Interviewer: A phenylalanine sits beside a leucine on a loop of our target, a protease propeptide/inhibitor from Saccharomycetales. The binder is an antibody Fv.

The target sequence is: MSQPSKSSFIFRCKESTGDEELSKLKQDVVGKGGTITHEYTLFKGFAATLPEDSVTALEEHPHIEAVEKDQEVKIQ

The starting design is: VH: EVQLVQSGPELKKPGASVKVSCKASGYTFTDLDINWVRQAPGQGLEWMGWILSGMSRPTYADDFKGRFVFSLDTSVSTAYLQISSLKAEDTAVYYCERSGEPDNWGQGTLVTVSS VL: DIQVTQSPSSLSASVGDRVTITCITSTDVGEDLNWYQQKPGKVPKLLISGASTLQPGVPSRFSGSGSGTDFTLTISSLQPEDVATYYCLQNYGFTFTFGQGTKVEIK

The predicted pose of the binder on its target:
């Protein structure tokens, strides 16, 4: 069984991104097996969980400005 | 209309701690995505960092990694800033702020640290 | 963190003068630069987002321009109520930085 683990990521879109393009981008994330977990007001963007190997293609998306992996605190 | 109401002014001695609250109130407010901004007397604005709903950790500007801790209590729609081991240079007005049109700022909390 | 240099630190101008304030960022921030106004004794107020988008209710004499690393706030005809300190904020990515501020006064 060789499935990539899912992690949380923050996606910041370029401020020029329209509402229609943002909605399509979120649909693309869901289509790649992701789940939108939060939408932000401090910047145009969202948080999602998705397989780590799916993130690389999204980082190159024309409307994506930056992607940061949310670092989870490990529970011992 | 969303409002951010901060706790009242604090007078502290060096070495003490302080916890500033920022309560969000309004009709449809469910998420606490809050910036914290510092302004020392007569000085400019400094972005301290933010705390975003849905994230495991706050983000801090480089100068605010350490003694400054942001937290949220979503059950009471309140964000907190805690400063430990207070120093004289921590004397400032501390603002909470939420983006929007218009942007929403708390009224500021003056923290004075003097011996 | 991205460095932001704002100039001038202060200026004094007459009513009706054209005023320009400049922010330069250490790295390319695209159009991710906001301008804030803080009048004496008041909390800051967002004037311009995304380098050039004027916020609702802000007088049309305010404008912003620039992209990349060089940004300008312009007041086309200074008014008495514009006495304030102005700040830029770069908000690229996930960490933000204010400029040092520009205090604008009427002479």

How do they meet?

Designer: Target Phe43 lies against heavy Trp50, heavy Leu52 and light Phe94. Binder residues are marked heavy or light, the rest are the target's, and numbering runs sequentially along each chain. The structures, and each mutation's effect on binding, are computed rather than measured.

Interviewer: Does heavy Asp31→Lys/Ser99→Lys bind better or worse than the start?

Designer: Better; predicted binding improves, and it becomes the working design. Heavy Lys31 keeps the His38 contact and adds a hydrogen bond to the Thr37 backbone. Heavy Lys99 still touches Leu42, but also reaches Thr41 and forms a salt bridge with Glu15. Long, positive side chains may suit this fairly acidic site, though either mutation could be responsible.

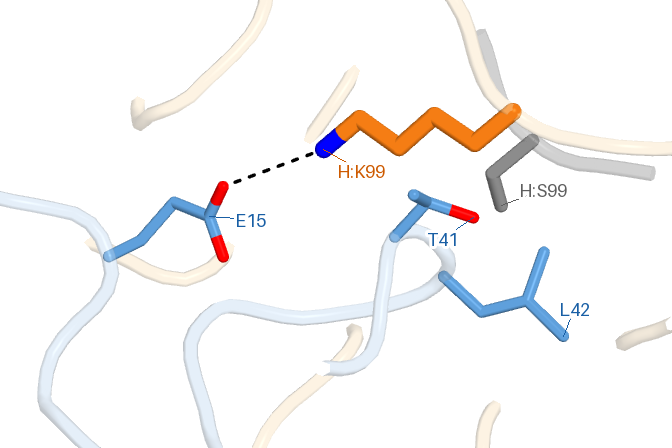
Heavy Ser99→Lys, old side chain gray and new orange, with target Glu15, Thr41 and Leu42 in blue. Only one of the repeated predictions is pictured each time, with dashes for its possible hydrogen bonds; some don't hold up in repeat predictions, and the text doesn't count them.

Interviewer: Is heavy Lys31→Asp/light Tyr92→His likely to reinforce the interaction?

Designer: No, it likely undermines it. Light His92 adds a hydrogen bond to Glu65, where tyrosine only packs, but heavy Asp31 loses Thr37 and His38. That loss may outweigh the new bond.

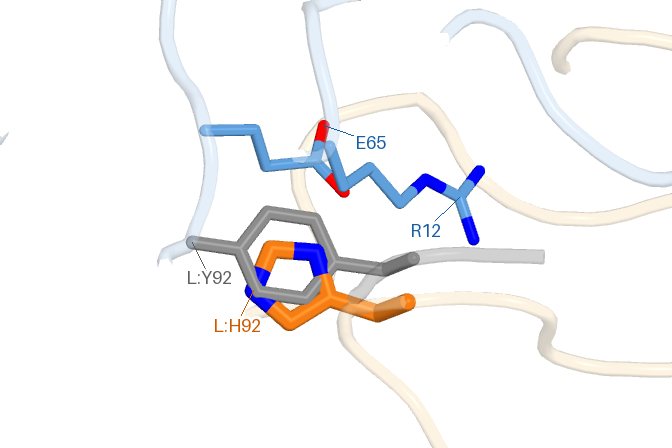
Light Tyr92→His with target Arg12 and Glu65.

Interviewer: Does heavy Met55→Val/light Asn91→Ile leave affinity intact?

Designer: Predicted affinity actually increases, so both carry forward. Heavy Val55 keeps methionine's contact with Ile10 and adds Tyr40 and Asp70. Light Ile91 preserves the backbone hydrogen bond to Arg12 and now rests against Glu15. These branched, nonpolar side chains may fit more snugly.

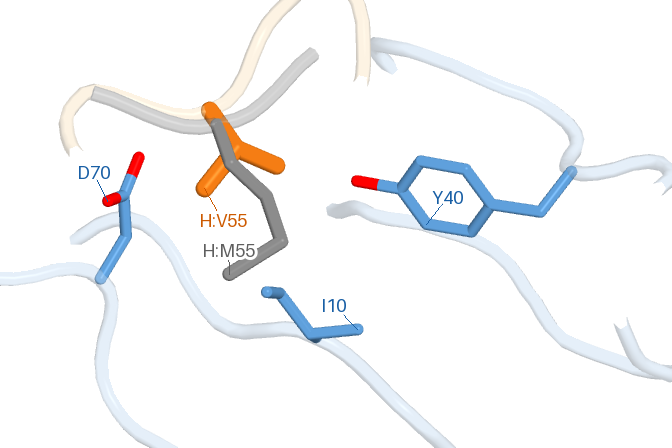
Heavy Met55→Val with target Ile10, Tyr40 and Asp70.

Interviewer: Is heavy Trp50→Tyr/Gly100→Gln an improvement over the working design?

Designer: Yes, a predicted improvement, and both are kept. The smaller ring still covers Leu42 and Phe43, while heavy Gln100 grazes Thr41, where glycine has no lasting contact. The heavy Lys99 backbone also gains a hydrogen bond to Thr41, so that loop may be better seated.

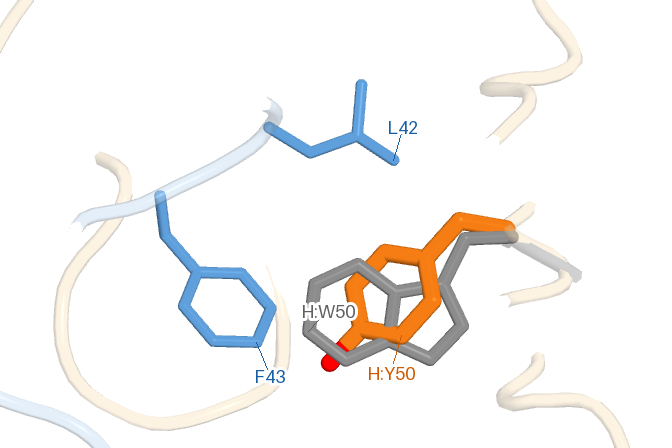
Heavy Trp50→Tyr with target Leu42 and Phe43.

Interviewer: Would heavy Ser56→Met/light Gly50→Leu keep, gain or lose binding?

Designer: It is likely to lose binding. Heavy Ser56 hydrogen-bonds to Asp70 through both backbone and side chain, and also to the Gln71 backbone. Methionine trades all that for contact with Val73. Light Leu50 settles against Glu15 and Ser16, apparently too little compensation, and the heavy chain's bonds to Thr37 and His38 also disappear.

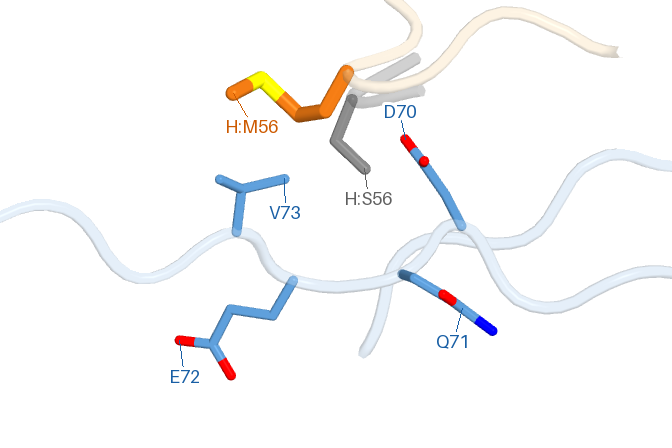
Heavy Ser56→Met with target Asp70, Gln71, Glu72 and Val73.

Interviewer: Would heavy Ser56→Gly/light Phe96→Trp bind better or worse?

Designer: Worse; computed binding drops. Light Trp96 extends the contact from Phe43 to Leu42, and heavy Arg57 gains a salt bridge with Glu68. But glycine makes none of serine's hydrogen bonds, and bonds to Thr37 and Thr41 vanish too, which may explain the drop.

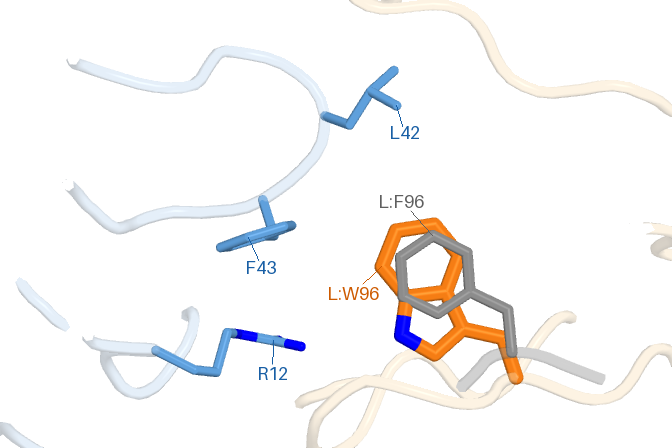
Light Phe96→Trp with target Arg12, Leu42 and Phe43.

Interviewer: Might heavy Ser56→Tyr/light Asp32→Glu strengthen the interaction?

Designer: No, it is likely weakened. Heavy Tyr56 retains only its backbone bond to Asp70 among serine's hydrogen bonds. Light Glu32 preserves the Arg12 salt bridge, but its charge now lies near Glu15 as well as Glu65, possibly adding repulsion. Bonds to Thr37 and His38 are lost too.

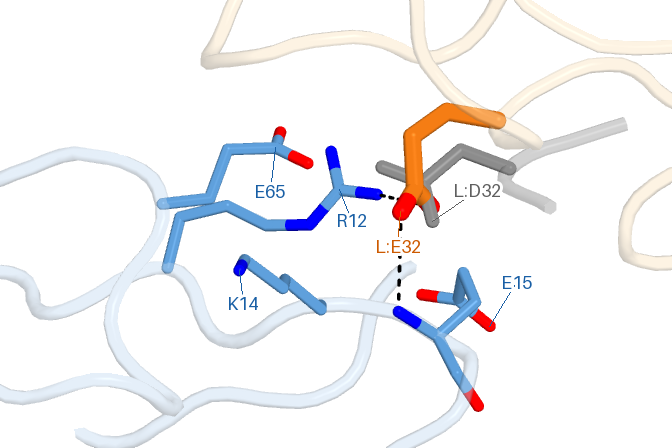
Light Asp32→Glu with target Arg12, Lys14, Glu15 and Glu65.

Interviewer: Is affinity preserved with heavy Lys99→Ser/light Ile91→Asn?

Designer: No, predicted affinity drops sharply. Restoring these starting residues removes the heavy Lys99 contacts with Thr41 and the light Ile91 contact with Glu15, and light Phe96 leaves Phe43. At least one of the two seems important, but this candidate cannot separate them.

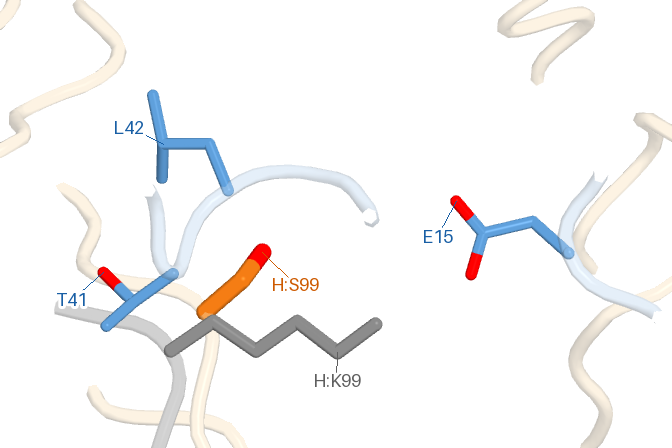
Heavy Lys99→Ser with target Glu15, Thr41 and Leu42.

Interviewer: Does heavy Leu52→Val/Ser56→His improve on the working design?

Designer: No, it is modelled as a large step backward. The shorter heavy Val52 touches His38 and Tyr40 but no longer Leu42 or Phe43, and heavy His56 finds no stable partner. New hydrogen bonds elsewhere, to Thr41 and His38, apparently cannot replace the lost nonpolar packing and serine bonds.

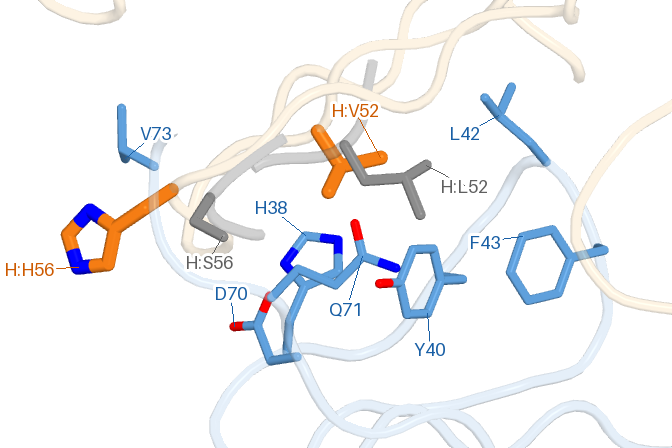
Heavy Leu52→Val/Ser56→His with target His38, Tyr40, Leu42, Phe43, Asp70 and Gln71.

Interviewer: What is expected of heavy Asp33→Gly/heavy Tyr50→Phe/heavy Ser56→Gly/light Asp32→Ser?

Designer: It is likely to lose a great deal of binding. The glycines give up hydrogen bonds to His38, Asp70 and Gln71, while light Ser32 swaps the salt bridge for hydrogen bonds to Arg12 and Glu65. Heavy Phe50 still meets Leu42 and Phe43, but the binder shifts, perhaps because several polar anchors go at once.

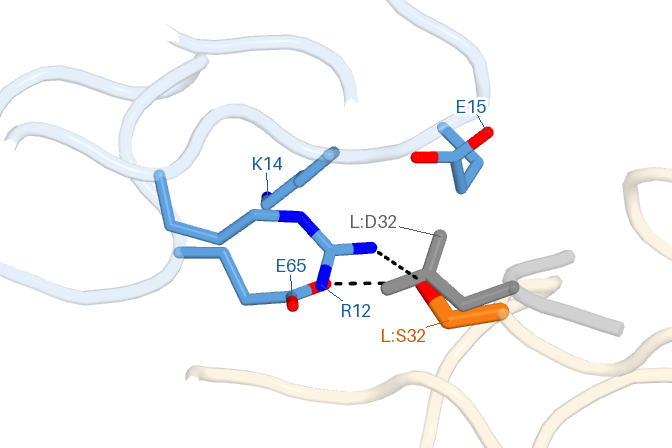
Light Asp32→Ser with target Arg12, Lys14, Glu15 and Glu65.

Interviewer: Suppose I order heavy Tyr50→Leu/light Asp32→Val/light Tyr92→Phe/light Phe94→Tyr. Better or worse?

Designer: Far worse in predicted binding. No reliable arrangement emerges, so the new contacts are unknown. Valine cannot form the Arg12 salt bridge, leucine removes a ring beside Phe43, and light Tyr94 adds a hydroxyl to a closely surrounded ring. Any of these could contribute.

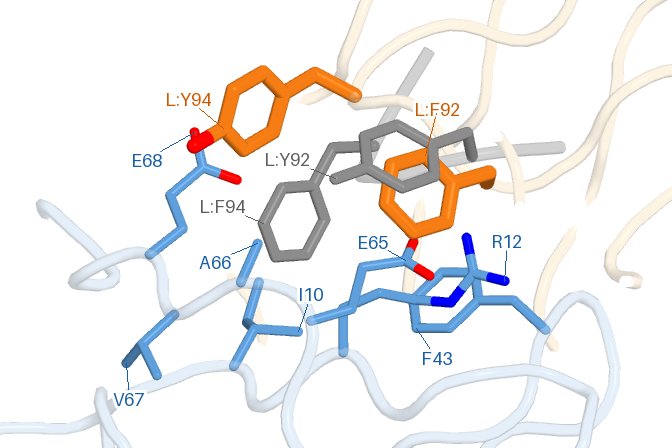
Light Tyr92→Phe/Phe94→Tyr, laid onto the working design's pose, with target Ile10, Arg12, Phe43 and Glu65 through Glu68.

Interviewer: Is the interaction reinforced by heavy Tyr50→Phe/light Phe94→Arg?

Designer: No, it is likely undermined severely. Light Phe94 nestles among Ile10, Arg12, Phe43, Ala66, Val67 and Glu68, whereas arginine merely brushes Arg12 and Glu68. Light Gly93 also loses its bond to Glu65. Since heavy Phe50 keeps its contacts, I suspect the charge placed in a largely nonpolar niche.

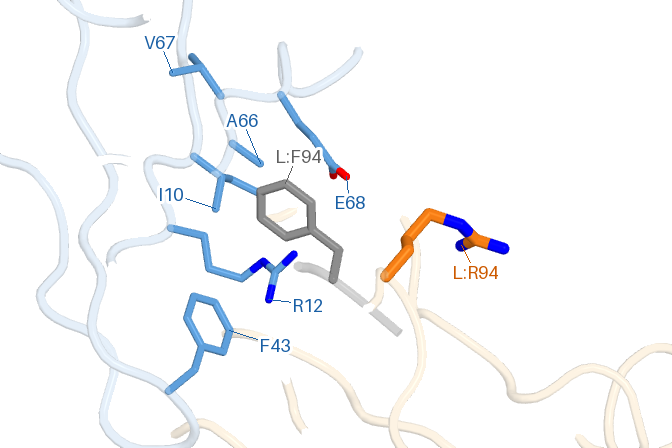
Light Phe94→Arg with target Ile10, Arg12, Phe43 and Ala66 through Glu68.

Interviewer: Does heavy Asp33→Tyr/Ser56→Asp leave affinity as it is?

Designer: No, computed affinity falls steeply. The modelled complex is too uncertain to read contacts from. Tyrosine may crowd the space by His38, Tyr40 and Leu42 where heavy Asp33 fits, and heavy Asp56 could repel Asp70.

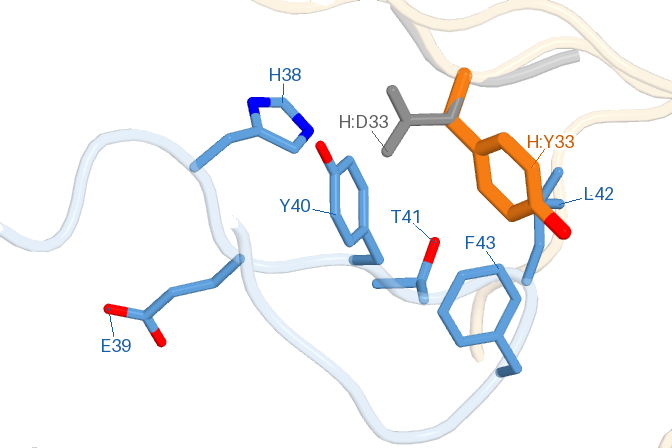
Heavy Asp33→Tyr, laid onto the working design's pose, with target His38 through Phe43.

Interviewer: Is heavy Ile34→Val/heavy Tyr50→Phe/heavy Arg98→Ser/light Glu31→Tyr an improvement?

Designer: Yes, a predicted improvement, and it becomes the working design. Heavy Phe50 holds Leu42 and Phe43 as tyrosine does, and the other three only skim the target. The backbones of heavy Ser53 and heavy Gln100 gain hydrogen bonds to Tyr40 and Thr41 respectively, while heavy Asp33 leaves His38 and heavy Leu52 leaves Leu42. The loops may settle better, and removing an acid near Glu15 may help, but the contacts single out no mutation.

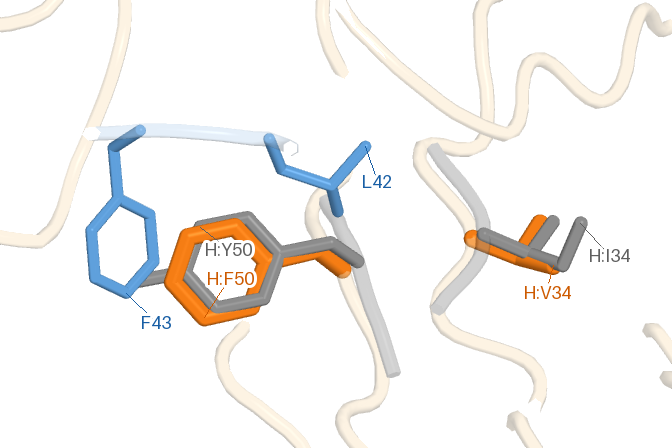
Heavy Ile34→Val/Tyr50→Phe with target Leu42 and Phe43.

Interviewer: Should heavy Asn35→Phe/Val55→Lys keep, gain or lose binding?

Designer: It is likely to keep about the same binding, so the working design stands. Heavy Lys55 retains Ile10 and adds a salt bridge with Glu68. However, heavy positions 35 and 50 loosen from Leu42, and heavy Gln100 loses its Thr41 bond, so the effects may cancel.

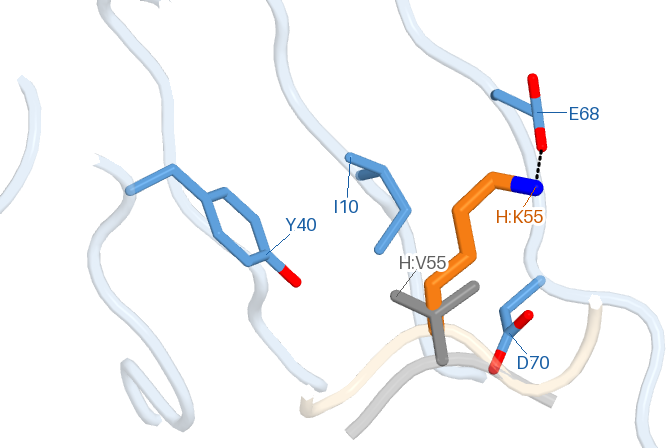
Heavy Val55→Lys with target Ile10, Tyr40, Glu68 and Asp70.

Interviewer: Which design is best overall?

Designer: The one carrying heavy Asp31→Lys/Ile34→Val/Trp50→Phe/Met55→Val/Arg98→Ser/Ser99→Lys/Gly100→Gln and light Glu31→Tyr/Asn91→Ile, which is predicted to bind far better than the start.

Its sequence is: VH: EVQLVQSGPELKKPGASVKVSCKASGYTFTKLDVNWVRQAPGQGLEWMGFILSGVSRPTYADDFKGRFVFSLDTSVSTAYLQISSLKAEDTAVYYCESKQEPDNWGQGTLVTVSS VL: DIQVTQSPSSLSASVGDRVTITCITSTDVGYDLNWYQQKPGKVPKLLISGASTLQPGVPSRFSGSGSGTDFTLTISSLQPEDVATYYCLQIYGFTFTFGQGTKVEIK

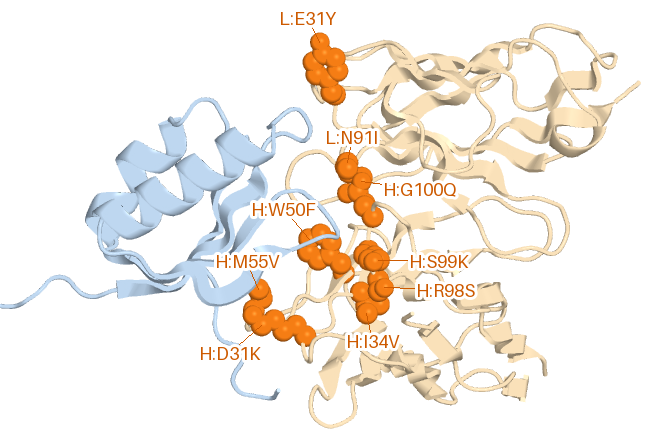
The final complex, target pale blue and binder pale orange, with side chains that differ from the start as orange spheres.

Interviewer: What does this target want from a binder?

Designer: The predictions favor nonpolar cover for Leu42, Phe43 and Ile10: aromatic rings at light 94 and heavy 50, leucine at heavy 52 and valine at heavy 55. Around that core, they favor heavy Ser56 bonding to Asp70, light Asp32 pairing with Arg12, and backbone bonds to Arg12, Tyr40 and Thr41. Heavy Lys31, heavy Lys99 and light Ile91 accompany gains, and their reversals accompany losses.

Because mutations come in groups, these preferences are inferences. Still, the predictions argue against a charge at light 94, and every candidate replacing heavy Asp33, light Asp32 or heavy Ser56 fares worse.